# Reading a minibinder interface on a Halieaceae cupin

The target is a cupin from Halieaceae, or possibly one domain of it.

Target sequence: MRAFASSFDTNDIEWHHIKGEPGDAYNLDYEYSLLGYDLGAGKLDMMMRFRPGGGYCEPHSHIAATSIMILQGEQHLEEQLPDGGVKKIVRKAGEYALTGRDALPHLETGGPDGAVILLSLQTDTGILFEAFDPTFNKLFDFSIEDMVERWEGR

Starting binder sequence: SYKTYLKFVKKYLIELKNAGVDVDDDFIKLFDNKDNKKLTKARIVIRLARILEISELRAFEILEKGYKEAQ

Here is the predicted structure of the unmutated complex.
């Protein structure tokens, strides 16, 4: 068990900025903070932040049971429907959601004032997410250990 | 097979190092471990993206294209 933070105060936690490259098919541009994890328990807590005028996180779907709490701004999702359509979802500050294995792949970004989102993830396989390319072909699974690797090598 | 994929990735990393790219020797050593449970595609992509200073998507694309051509 390791904890890196003791608050949700965005000024008191460390952030890792994930940014894409010019010419990419989408504007990858967001921040996350690994708050803590326990490999034996299959637990990981993190924050996500989208700045106003910022971009998206990686196209993904959830595998871990994920509690989502919108702390600031708005979470904007574009879920990819099996028929090729898109379902738009907006969650505002104060809203809660529980999502997981049956959720559709989606694009995720913040509203006009950005977003700060708390995620609490629980997995019995160690897998948190599935990552996709911009046309929603699966790339790979993303585990607790992969997230720790990305965090520690920030 | 995944084992064949890992052999390809190790070869690519050595080629990068021989070409002067700063590749961590400890990362290359991980490919010699018979129990490679810690060498997921995600971890390889995360580290390669850092080595090449590119996005993880671009790093994945390089590996997938190179592996496909090597088959």
């Amino acid at each position: 068990m390791r904890a890196f933070a003791s608050s949700f105060d965005t000024n008191d936690i460390e952030w890792h900025h994930i940014k894409g490259e010019p010419g990419d098919a989408y504007n990858l541009d967001y921040e996350y903070s690994l708050l803590g994890y326990d490999l034996g328990a299959g637990k990981l807590d993190m924050m996500m932040r989208f700045r106003p005028g910022g971009g998206y996180c990686e196209p993904h779907s959830h595998i871990a049971a994920t509690s989502i709490m919108i702390l600031q701004g708005e979470q904007h999702l574009e879920e990819q429907l099996p028929d090729g359509g898109v379902k738009k979802i907006v969650r505002k500050a104060g809203e809660y959601a529980l999502t997981g294995r049956d959720a559709l792949p989606h694009l995720e970004t913040g509203g006009p004032d950005g977003a700060v989102i708390l995620l609490s993830l629980q997995t019995d396989t160690g897998i948190l997410f599935e990552a996709f390319d911009p046309t929603f072909n699966k790339l790979f699974d993303f585990s607790i250990e992969d997230m720790v690797e990305r965090w520690e090598g920030r | 097979s995944y084992k064949t994929y890992l052999k390809f990735v190790k070869k690519y990393l050595i080629e990068l190092k021989n070409a002067g790219v700063d590749v961590d020797d400890d990362f290359i050593k991980l490919f010699d471990n018979k129990d490679n449970k810690k060498l997921t595609k995600a971890r390889i992509v995360i580290r390669l993206a850092r080595i090449l200073e590119i996005s993880e998507l671009r790093a994945f694309e390089i590996l997938e294209k190179g592996y496909k051509e090597a088959q």

Every structure and outcome here reflects a computer's prediction of the interface, and none comes from a laboratory measurement.

## Step 1: binder position 56

The binder is altered by p.Glu56Asp, and its predicted grip on the target loosens. Like glutamate, aspartate at this helix 4 position forms a salt bridge with target Arg150 while sitting near the like charge of target Glu58. Binder Leu57 gains contact with target Tyr26. The shorter acid may pair less comfortably, but the contacts show no clear cause. Glu56 stays.

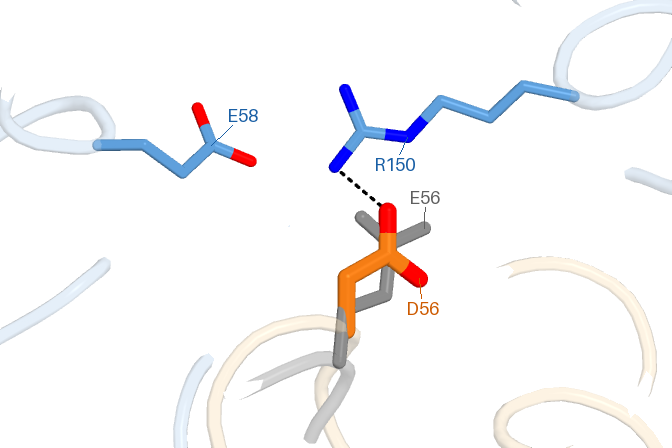
The p.Glu56Asp site beside target Glu58 and Arg150, with the old side chain gray, the new one orange and target residues blue. Dashes in these pictures mark polar contacts in a single prediction; the text goes by what most predictions agree on, which may be fewer bonds.

## Step 2: binder position 50

Consider p.Arg50Gly. Relative to the running best, predicted affinity falls sharply. From helix 3, arginine lies against target Gly153 and hydrogen-bonds to its backbone, whereas glycine makes no lasting contact. Binder Arg43 gains a salt bridge to target Glu149, but binder Arg58 loses one to target Asp24. Removing the side chain probably uncovers this patch, and glycine may also weaken the helix. Arg50 stays.

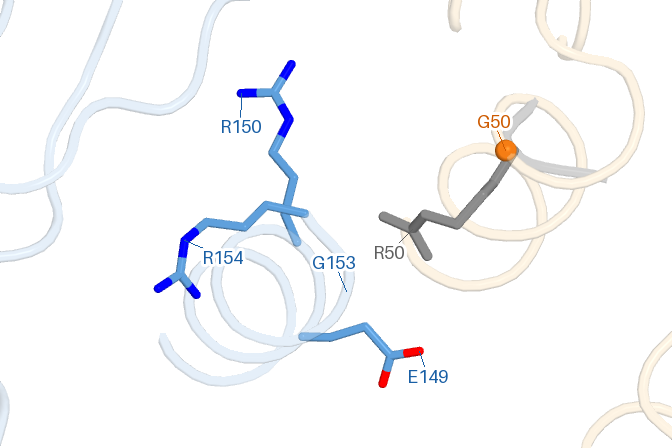
The p.Arg50Gly site with target Glu149, Arg150, Gly153 and Arg154.

## Step 3: binder positions 42, 47 and 58

Next come p.Ala42Leu, p.Arg47Lys and p.Arg58Met. Predicted affinity is much worse. Beforehand, Ala42 in helix 3 nestles against target Phe140, Phe142 and Asp146, while binder Arg47 and Arg58 form salt bridges with target Glu149 and Asp24, respectively. The variant cannot be placed reliably on the target. Crowding at 42 or lost charge at 58 could contribute, but neither is isolated. All three are dropped.

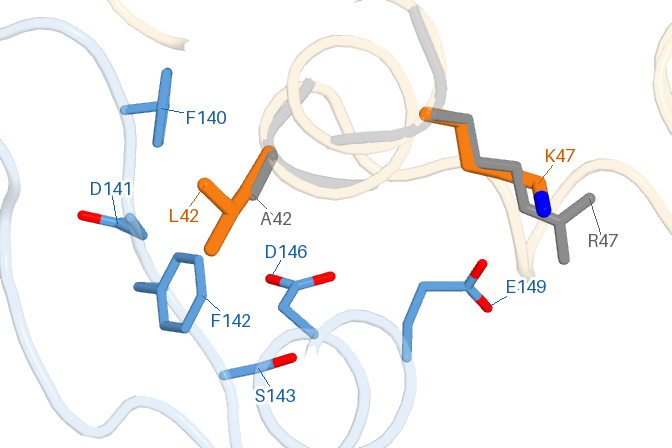
The p.Ala42Leu and p.Arg47Lys sites, overlaid on the earlier design's pose, near target Phe140, Phe142, Asp146 and Glu149.

## Step 4: binder position 60

The binder receives p.Phe60Tyr, and its modelled grip tightens. Both rings rest on target Leu139 and Phe140 from helix 4. Tyrosine preserves that hydrophobic contact and adds a hydroxyl that might suit a partly exposed site, although no new interaction accounts for the gain. This design becomes the running best.

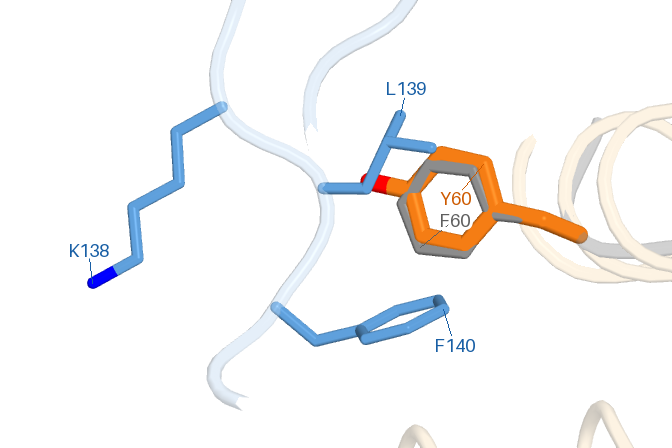
The p.Phe60Tyr site with target Lys138, Leu139 and Phe140.

## Step 5: binder positions 43, 57 and 58

Consider p.Arg43Gln, p.Leu57Glu and p.Arg58His together. Expected affinity is greatly lowered. In helix 3, Gln43 replaces a salt bridge to target Asp146 with a hydrogen bond and leaves target Glu149. In helix 4, Glu57 still touches target Pro134, while His58 hydrogen-bonds to target Glu21 but gives up the bridge to Asp24. Making the binder more negative plausibly hurts on this acidic surface, though no single mutation can be blamed. None is kept.

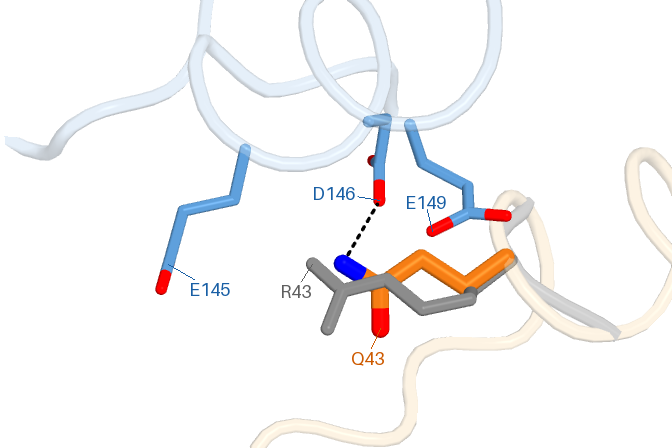
The p.Arg43Gln site with target Glu145, Asp146 and Glu149.

## Step 6: binder position 41

This step introduces p.Lys41Phe. Computed affinity worsens greatly. Both side chains contact target Phe140 from helix 3, so the contacts leave the loss unexplained. A rigid ring may fit less well than lysine's flexible chain, even beside another aromatic residue. Lys41 stays.

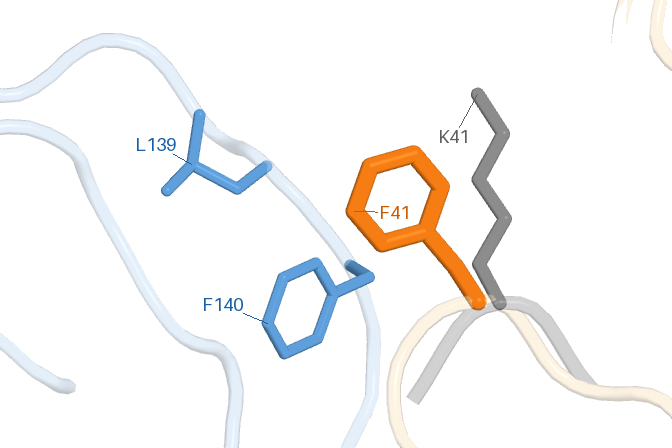
The p.Lys41Phe site with target Leu139 and Phe140.

## Step 7: binder position 50

The binder is altered by p.Arg50Lys, which loosens its predicted grip. In the running best, arginine hydrogen-bonds to the backbones of target Glu149 and Gly153 and forms a salt bridge with Glu149. Lysine keeps only the interactions with Gly153. Its compact charged tip seems less able to span both partners than arginine's broad one. Arg50 remains.

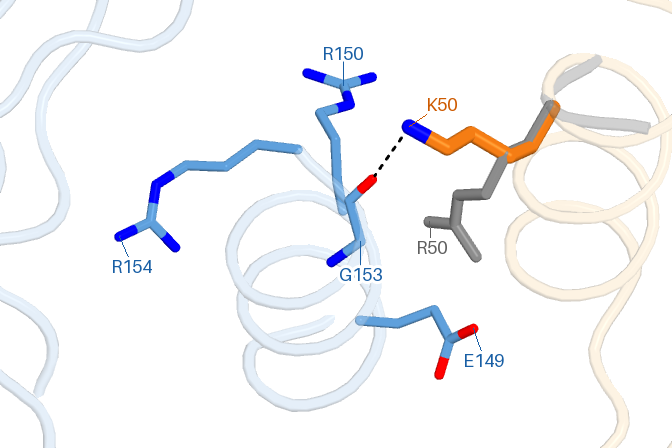
The p.Arg50Lys site with target Glu149, Arg150, Gly153 and Arg154.

## Step 8: binder positions 46, 50 and 57

Take p.Ile46Val, p.Arg50Tyr and p.Leu57His. Predicted affinity is about level with the running best. The smaller Val46 in helix 3 retains target Phe142 and Arg150 but loses Asp146 and Glu149. Tyr50 trades polar bonds for packing on target Gly153 and Arg154, and His57 touches target Asp133 as well as Pro134. Elsewhere, links from binder Arg47, Ser55 and Arg58 lapse. Gains may offset losses, and the set is not adopted.

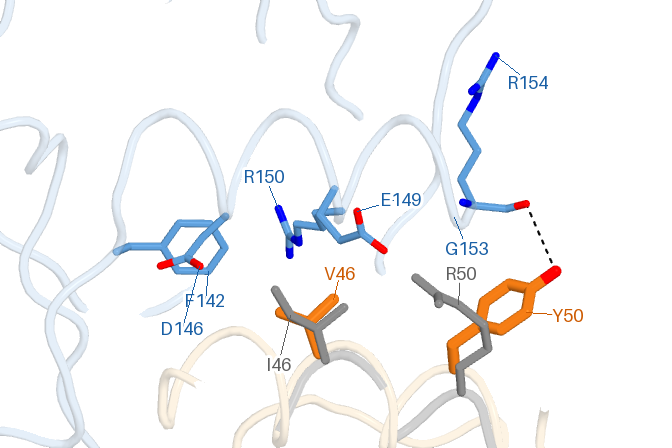
The p.Arg50Tyr and p.Ile46Val sites with target Phe142, Asp146, Glu149, Arg150, Gly153 and Arg154.

## Step 9: binder position 40

Next is p.Thr40Ser. Modelled affinity improves. In the loop just before helix 3, either residue hydrogen-bonds to target Asp146. Shedding threonine's methyl group may let the hydroxyl settle more easily, but the contacts themselves are unchanged. Ser40 joins Tyr60 in the running best.

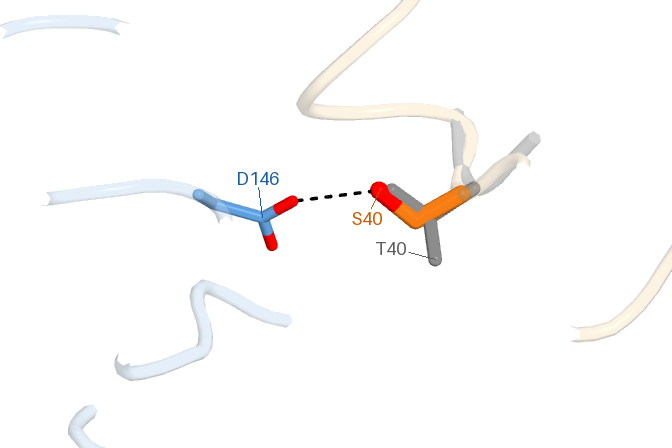
The p.Thr40Ser site with target Asp146.

## Step 10: binder position 57

The binder takes p.Leu57Lys, and its computed grip becomes much looser. Leucine lies against target Pro134, whereas lysine leaves it to form a salt bridge with target Asp24. Binder Val45 also loses contact with target Phe140. An exposed charge pair competes with water and apparently cannot repay the lost hydrophobic packing. Leu57 stays.

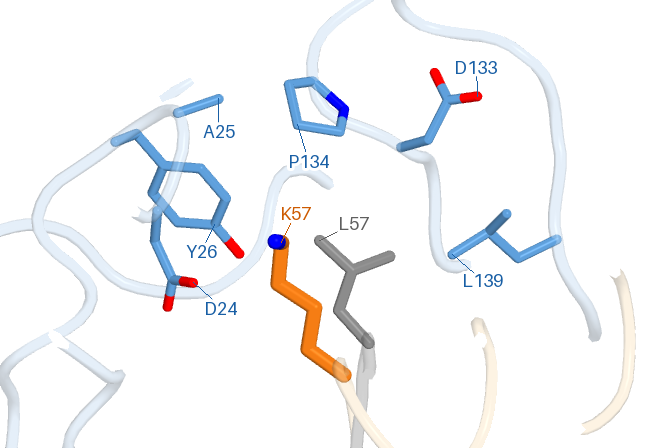
The p.Leu57Lys site with target Asp24, Tyr26, Asp133, Pro134 and Leu139.

## Step 11: binder position 22

Consider p.Asp22Lys. Expected affinity is essentially neither raised nor lowered. This loop position has no persistent contact with the target under either charge, which probably explains the indifference. The running best is unchanged.

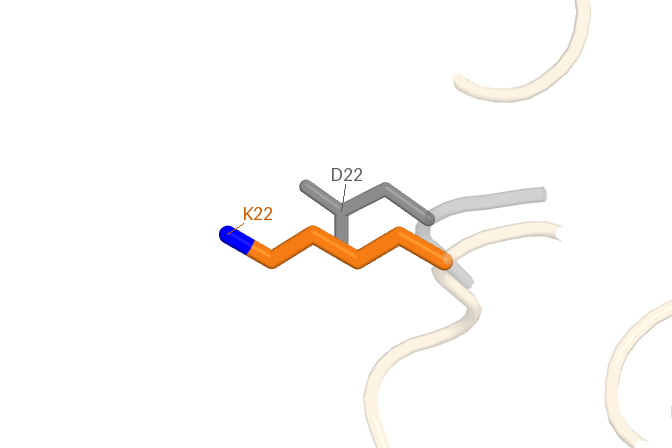
The p.Asp22Lys site, with no target residue near enough to draw.

## Step 12: binder positions 50, 56 and 60

This step combines p.Arg50Leu, p.Glu56Tyr and p.Tyr60Ser. Predicted affinity improves. Leu50 covers target Gly153 without arginine's polar bonds, and Ser60 keeps target Leu139 but releases Phe140. Tyr56 gives up the salt bridge and the like-charge pairing, settling among target Glu58, Ala131, Leu139, Phe140, Phe142 and Arg150.

Binder Leu57 now also reaches target Tyr26 and Glu58. Meanwhile, binder Ser40, Lys41 and Ala42 lose contact with target Asp146, Phe140 and Phe142, respectively. Filling a largely hydrophobic pocket could outweigh those losses, but this step alone cannot divide the credit. All three mutations enter the running best.

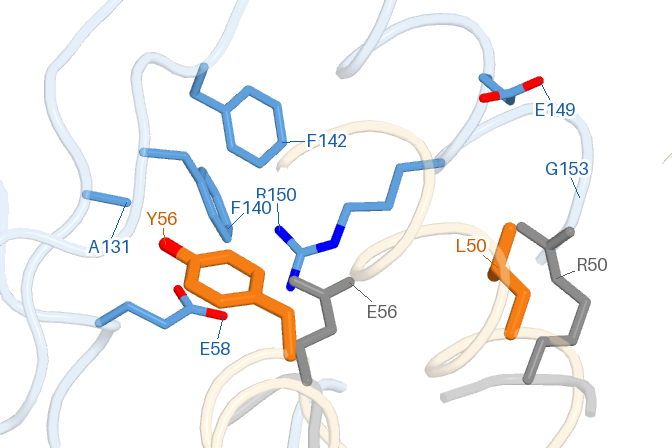
The p.Glu56Tyr and p.Arg50Leu sites with target Glu58, Ala131, Phe140, Phe142, Arg150 and Gly153.

## Step 13: binder position 56

The binder is altered by p.Tyr56Glu, and its predicted grip loosens sharply. Glutamate regains the salt bridge to target Arg150, but abandons the ring's packing and again sits near target Glu58. Binder Leu57 loses target Tyr26 and Pro134, and new contacts from binder Lys41 and Ile54 do not compensate. This reversal isolates Tyr56 as a major contributor in this background, probably because it fills the pocket without charge repulsion. Tyr56 stays.

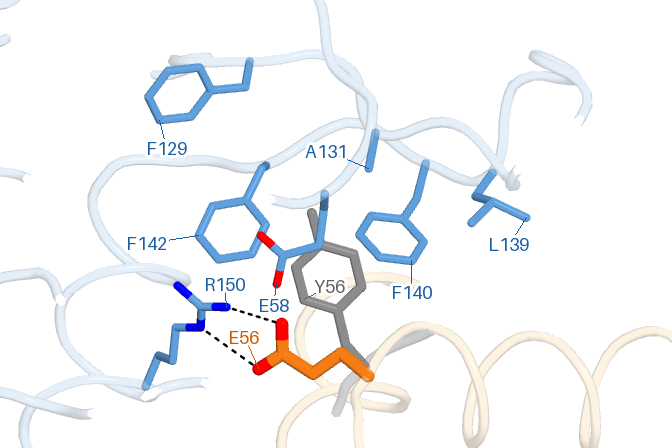
The p.Tyr56Glu site with target Glu58, Ala131, Leu139, Phe140, Phe142 and Arg150.

## Step 14: binder position 50

Consider p.Leu50Asn. Modelled affinity stays near that of the running best. Asparagine still covers target Gly153 and adds a hydrogen bond to the backbone of target Glu149. Binder Arg43 switches its salt bridge from target Glu149 to Asp146. This site seems to accept polar and nonpolar side chains of similar size. Leu50 is retained.

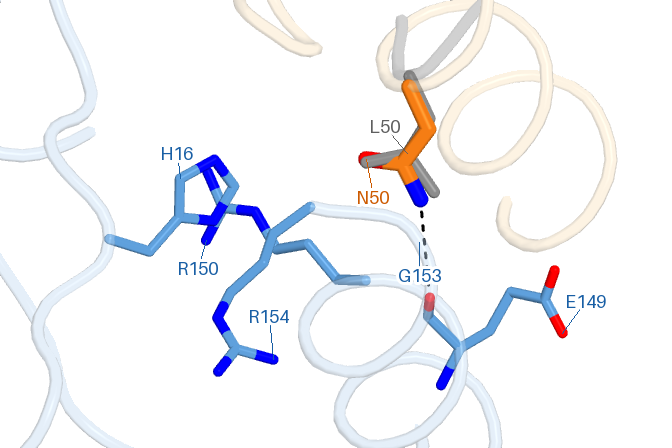
The p.Leu50Asn site with target Glu149, Arg150, Gly153 and Arg154.

## Step 15: binder positions 55, 57 and 60

Next come p.Ser55Trp, p.Leu57Ile and p.Ser60Tyr. Computed affinity is far worse. Ser55, in the loop before helix 4, only grazes target Lys19 and Leu28. Trp55 takes over the surface that Leu57 held, namely target Tyr26, Leu28, Glu58 and Pro134, while Ile57 shifts to target Asp133 and Leu139. Tyr60 regains target Phe140, and binder Arg58 loses target Glu21. The added bulk may force a poorer arrangement, but the mutations cannot be separated. None is kept.

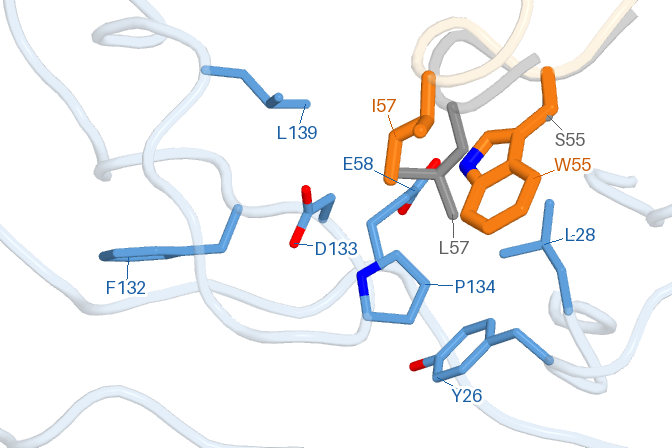
The p.Leu57Ile and p.Ser55Trp sites with target Tyr26, Leu28, Glu58, Asp133, Pro134 and Leu139.

## Step 16: binder positions 47, 50 and 56

The binder receives p.Arg47Val, p.Leu50Asn and p.Tyr56Phe, and its expected grip is much as it was. Val47 touches target Glu149 without a salt bridge, Asn50 again bonds to that residue's backbone, and Phe56 matches the tyrosine's contacts. This suggests that the ring at 56 matters more than its hydroxyl and that the charge at 47 is dispensable, although effects could cancel. The running best stands.

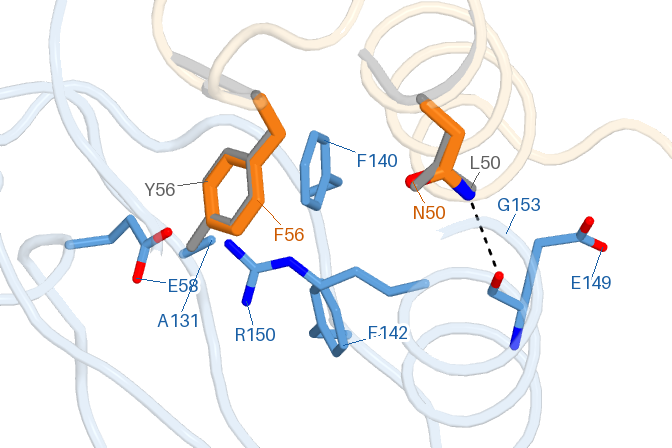
The p.Tyr56Phe and p.Leu50Asn sites with target Glu58, Ala131, Phe140, Phe142, Glu149 and Gly153.

## Step 17: binder positions 50, 54 and 55

Consider p.Leu50Gln, p.Ile54Asn and p.Ser55Gln. Predicted affinity drops steeply, and no dependable binding pose emerges. Beforehand, Leu50 covers target Gly153, while binder loop residues Ile54 and Ser55 merely brush target Glu21, Lys19 and Leu28. Such light contacts hardly explain the loss. The mutations might instead disturb the turn that positions helix 4. All are discarded.

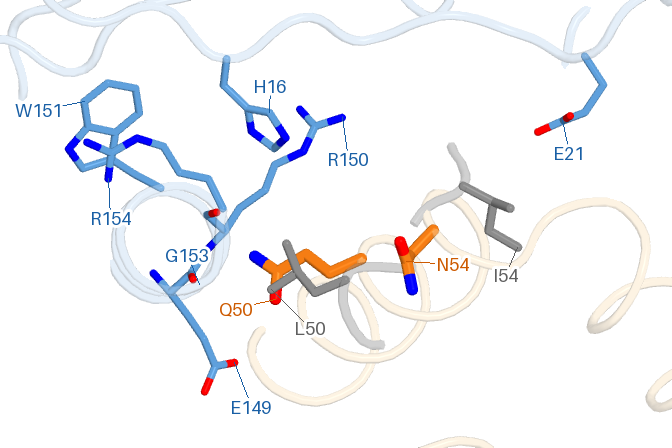
The p.Leu50Gln and p.Ile54Asn sites, overlaid on the earlier design's pose, near target Glu21, Glu149, Arg150 and Gly153.

## Step 18: binder position 42

This step introduces p.Ala42Asp. Modelled affinity worsens greatly. Alanine sits against target Phe140, whereas the aspartate variant has no trustworthy placement. A larger, charged group probably fits badly beside that ring and near target Asp146. Step 3 also enlarged this residue and lost the pose, which is consistent with limited room. Ala42 stays.

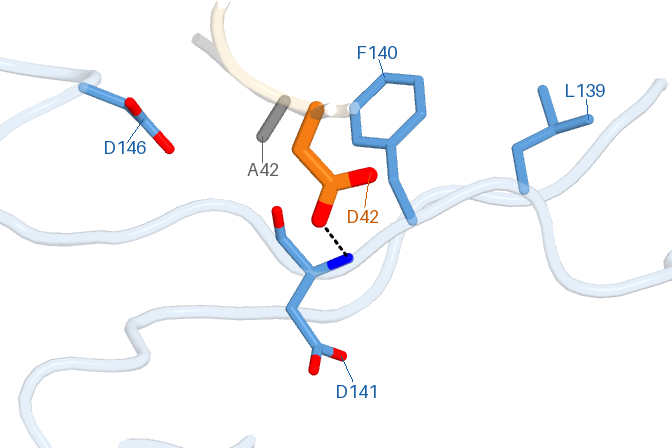
The p.Ala42Asp site with target Leu139, Phe140, Asp141 and Asp146.

## Step 19: binder positions 45, 57 and 58

The binder is altered by p.Val45Ala, p.Leu57Phe and p.Arg58Gln, and its predicted grip loosens greatly. Ala45 in helix 3 still touches target Phe140, and Phe57 keeps leucine's partners. Gln58 leaves target Glu21 and exchanges the salt bridge to Asp24 for a hydrogen bond, while binder Arg43 gains a bridge to target Asp146. Thinner packing, an awkward ring or lost charge could each contribute. The set is dropped.

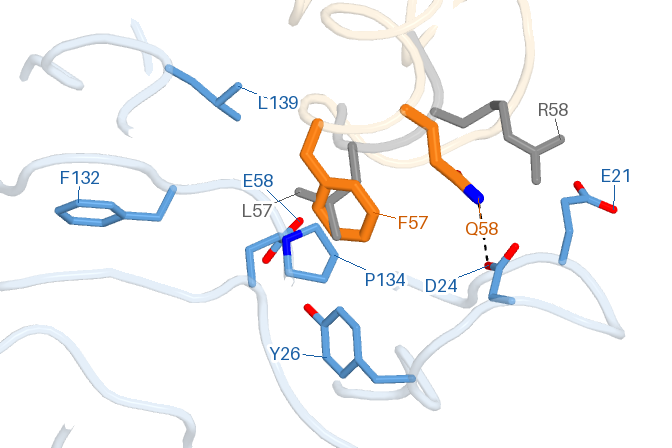
The p.Leu57Phe and p.Arg58Gln sites with target Glu21, Asp24, Tyr26, Glu58 and Pro134.

## What this target wants from a binder

The overall best design comes from step 12 and differs from the start by p.Thr40Ser, p.Arg50Leu, p.Glu56Tyr and p.Phe60Ser. Its interface is modelled with confidence, and its predicted binding is far stronger than the starting design's.

Final binder sequence: SYKTYLKFVKKYLIELKNAGVDVDDDFIKLFDNKDNKKLSKARIVIRLALILEISYLRASEILEKGYKEAQ

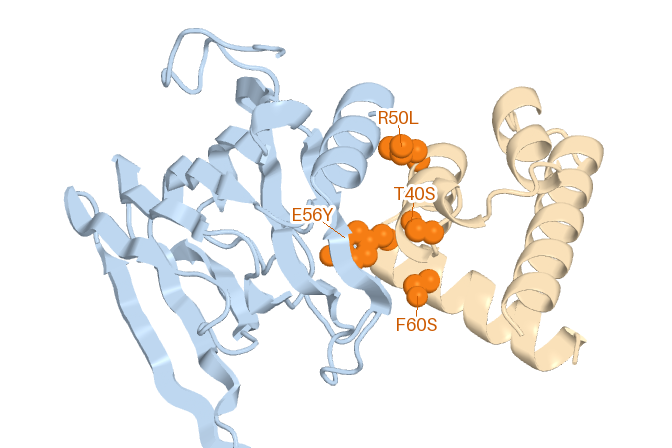
The whole final complex, with the target pale blue, the binder pale orange and side chains that differ from the start as orange spheres.

The predictions favor an aromatic ring at binder position 56, filling the pocket around target Ala131, Leu139, Phe140, Phe142 and Arg150. Tyrosine serves, and phenylalanine appears acceptable. They also favor leucine at 57, against target Tyr26, Leu28 and Pro134. In helix 3, small Ala42 and hydrophobic Val45 meet target Phe140, while Ile46 meets Phe142.

Binder position 50 appears to need a side chain covering target Gly153, with leucine and asparagine performing alike. Serine is favored over threonine at 40 and suffices at 60 alongside Tyr56. Binder Arg43 and Arg47 pair with target Glu149, and binder Arg58 with target Asp24. Every variant replacing Arg43 or Arg58 fares much worse, though always with other mutations present.

The predictions argue against acids at binder positions 42 and 56, phenylalanine at 41, glycine or lysine at 50, and lysine at 57. Above all, they favor preserving close hydrophobic packing at 56 and 57 over trading it for a salt bridge.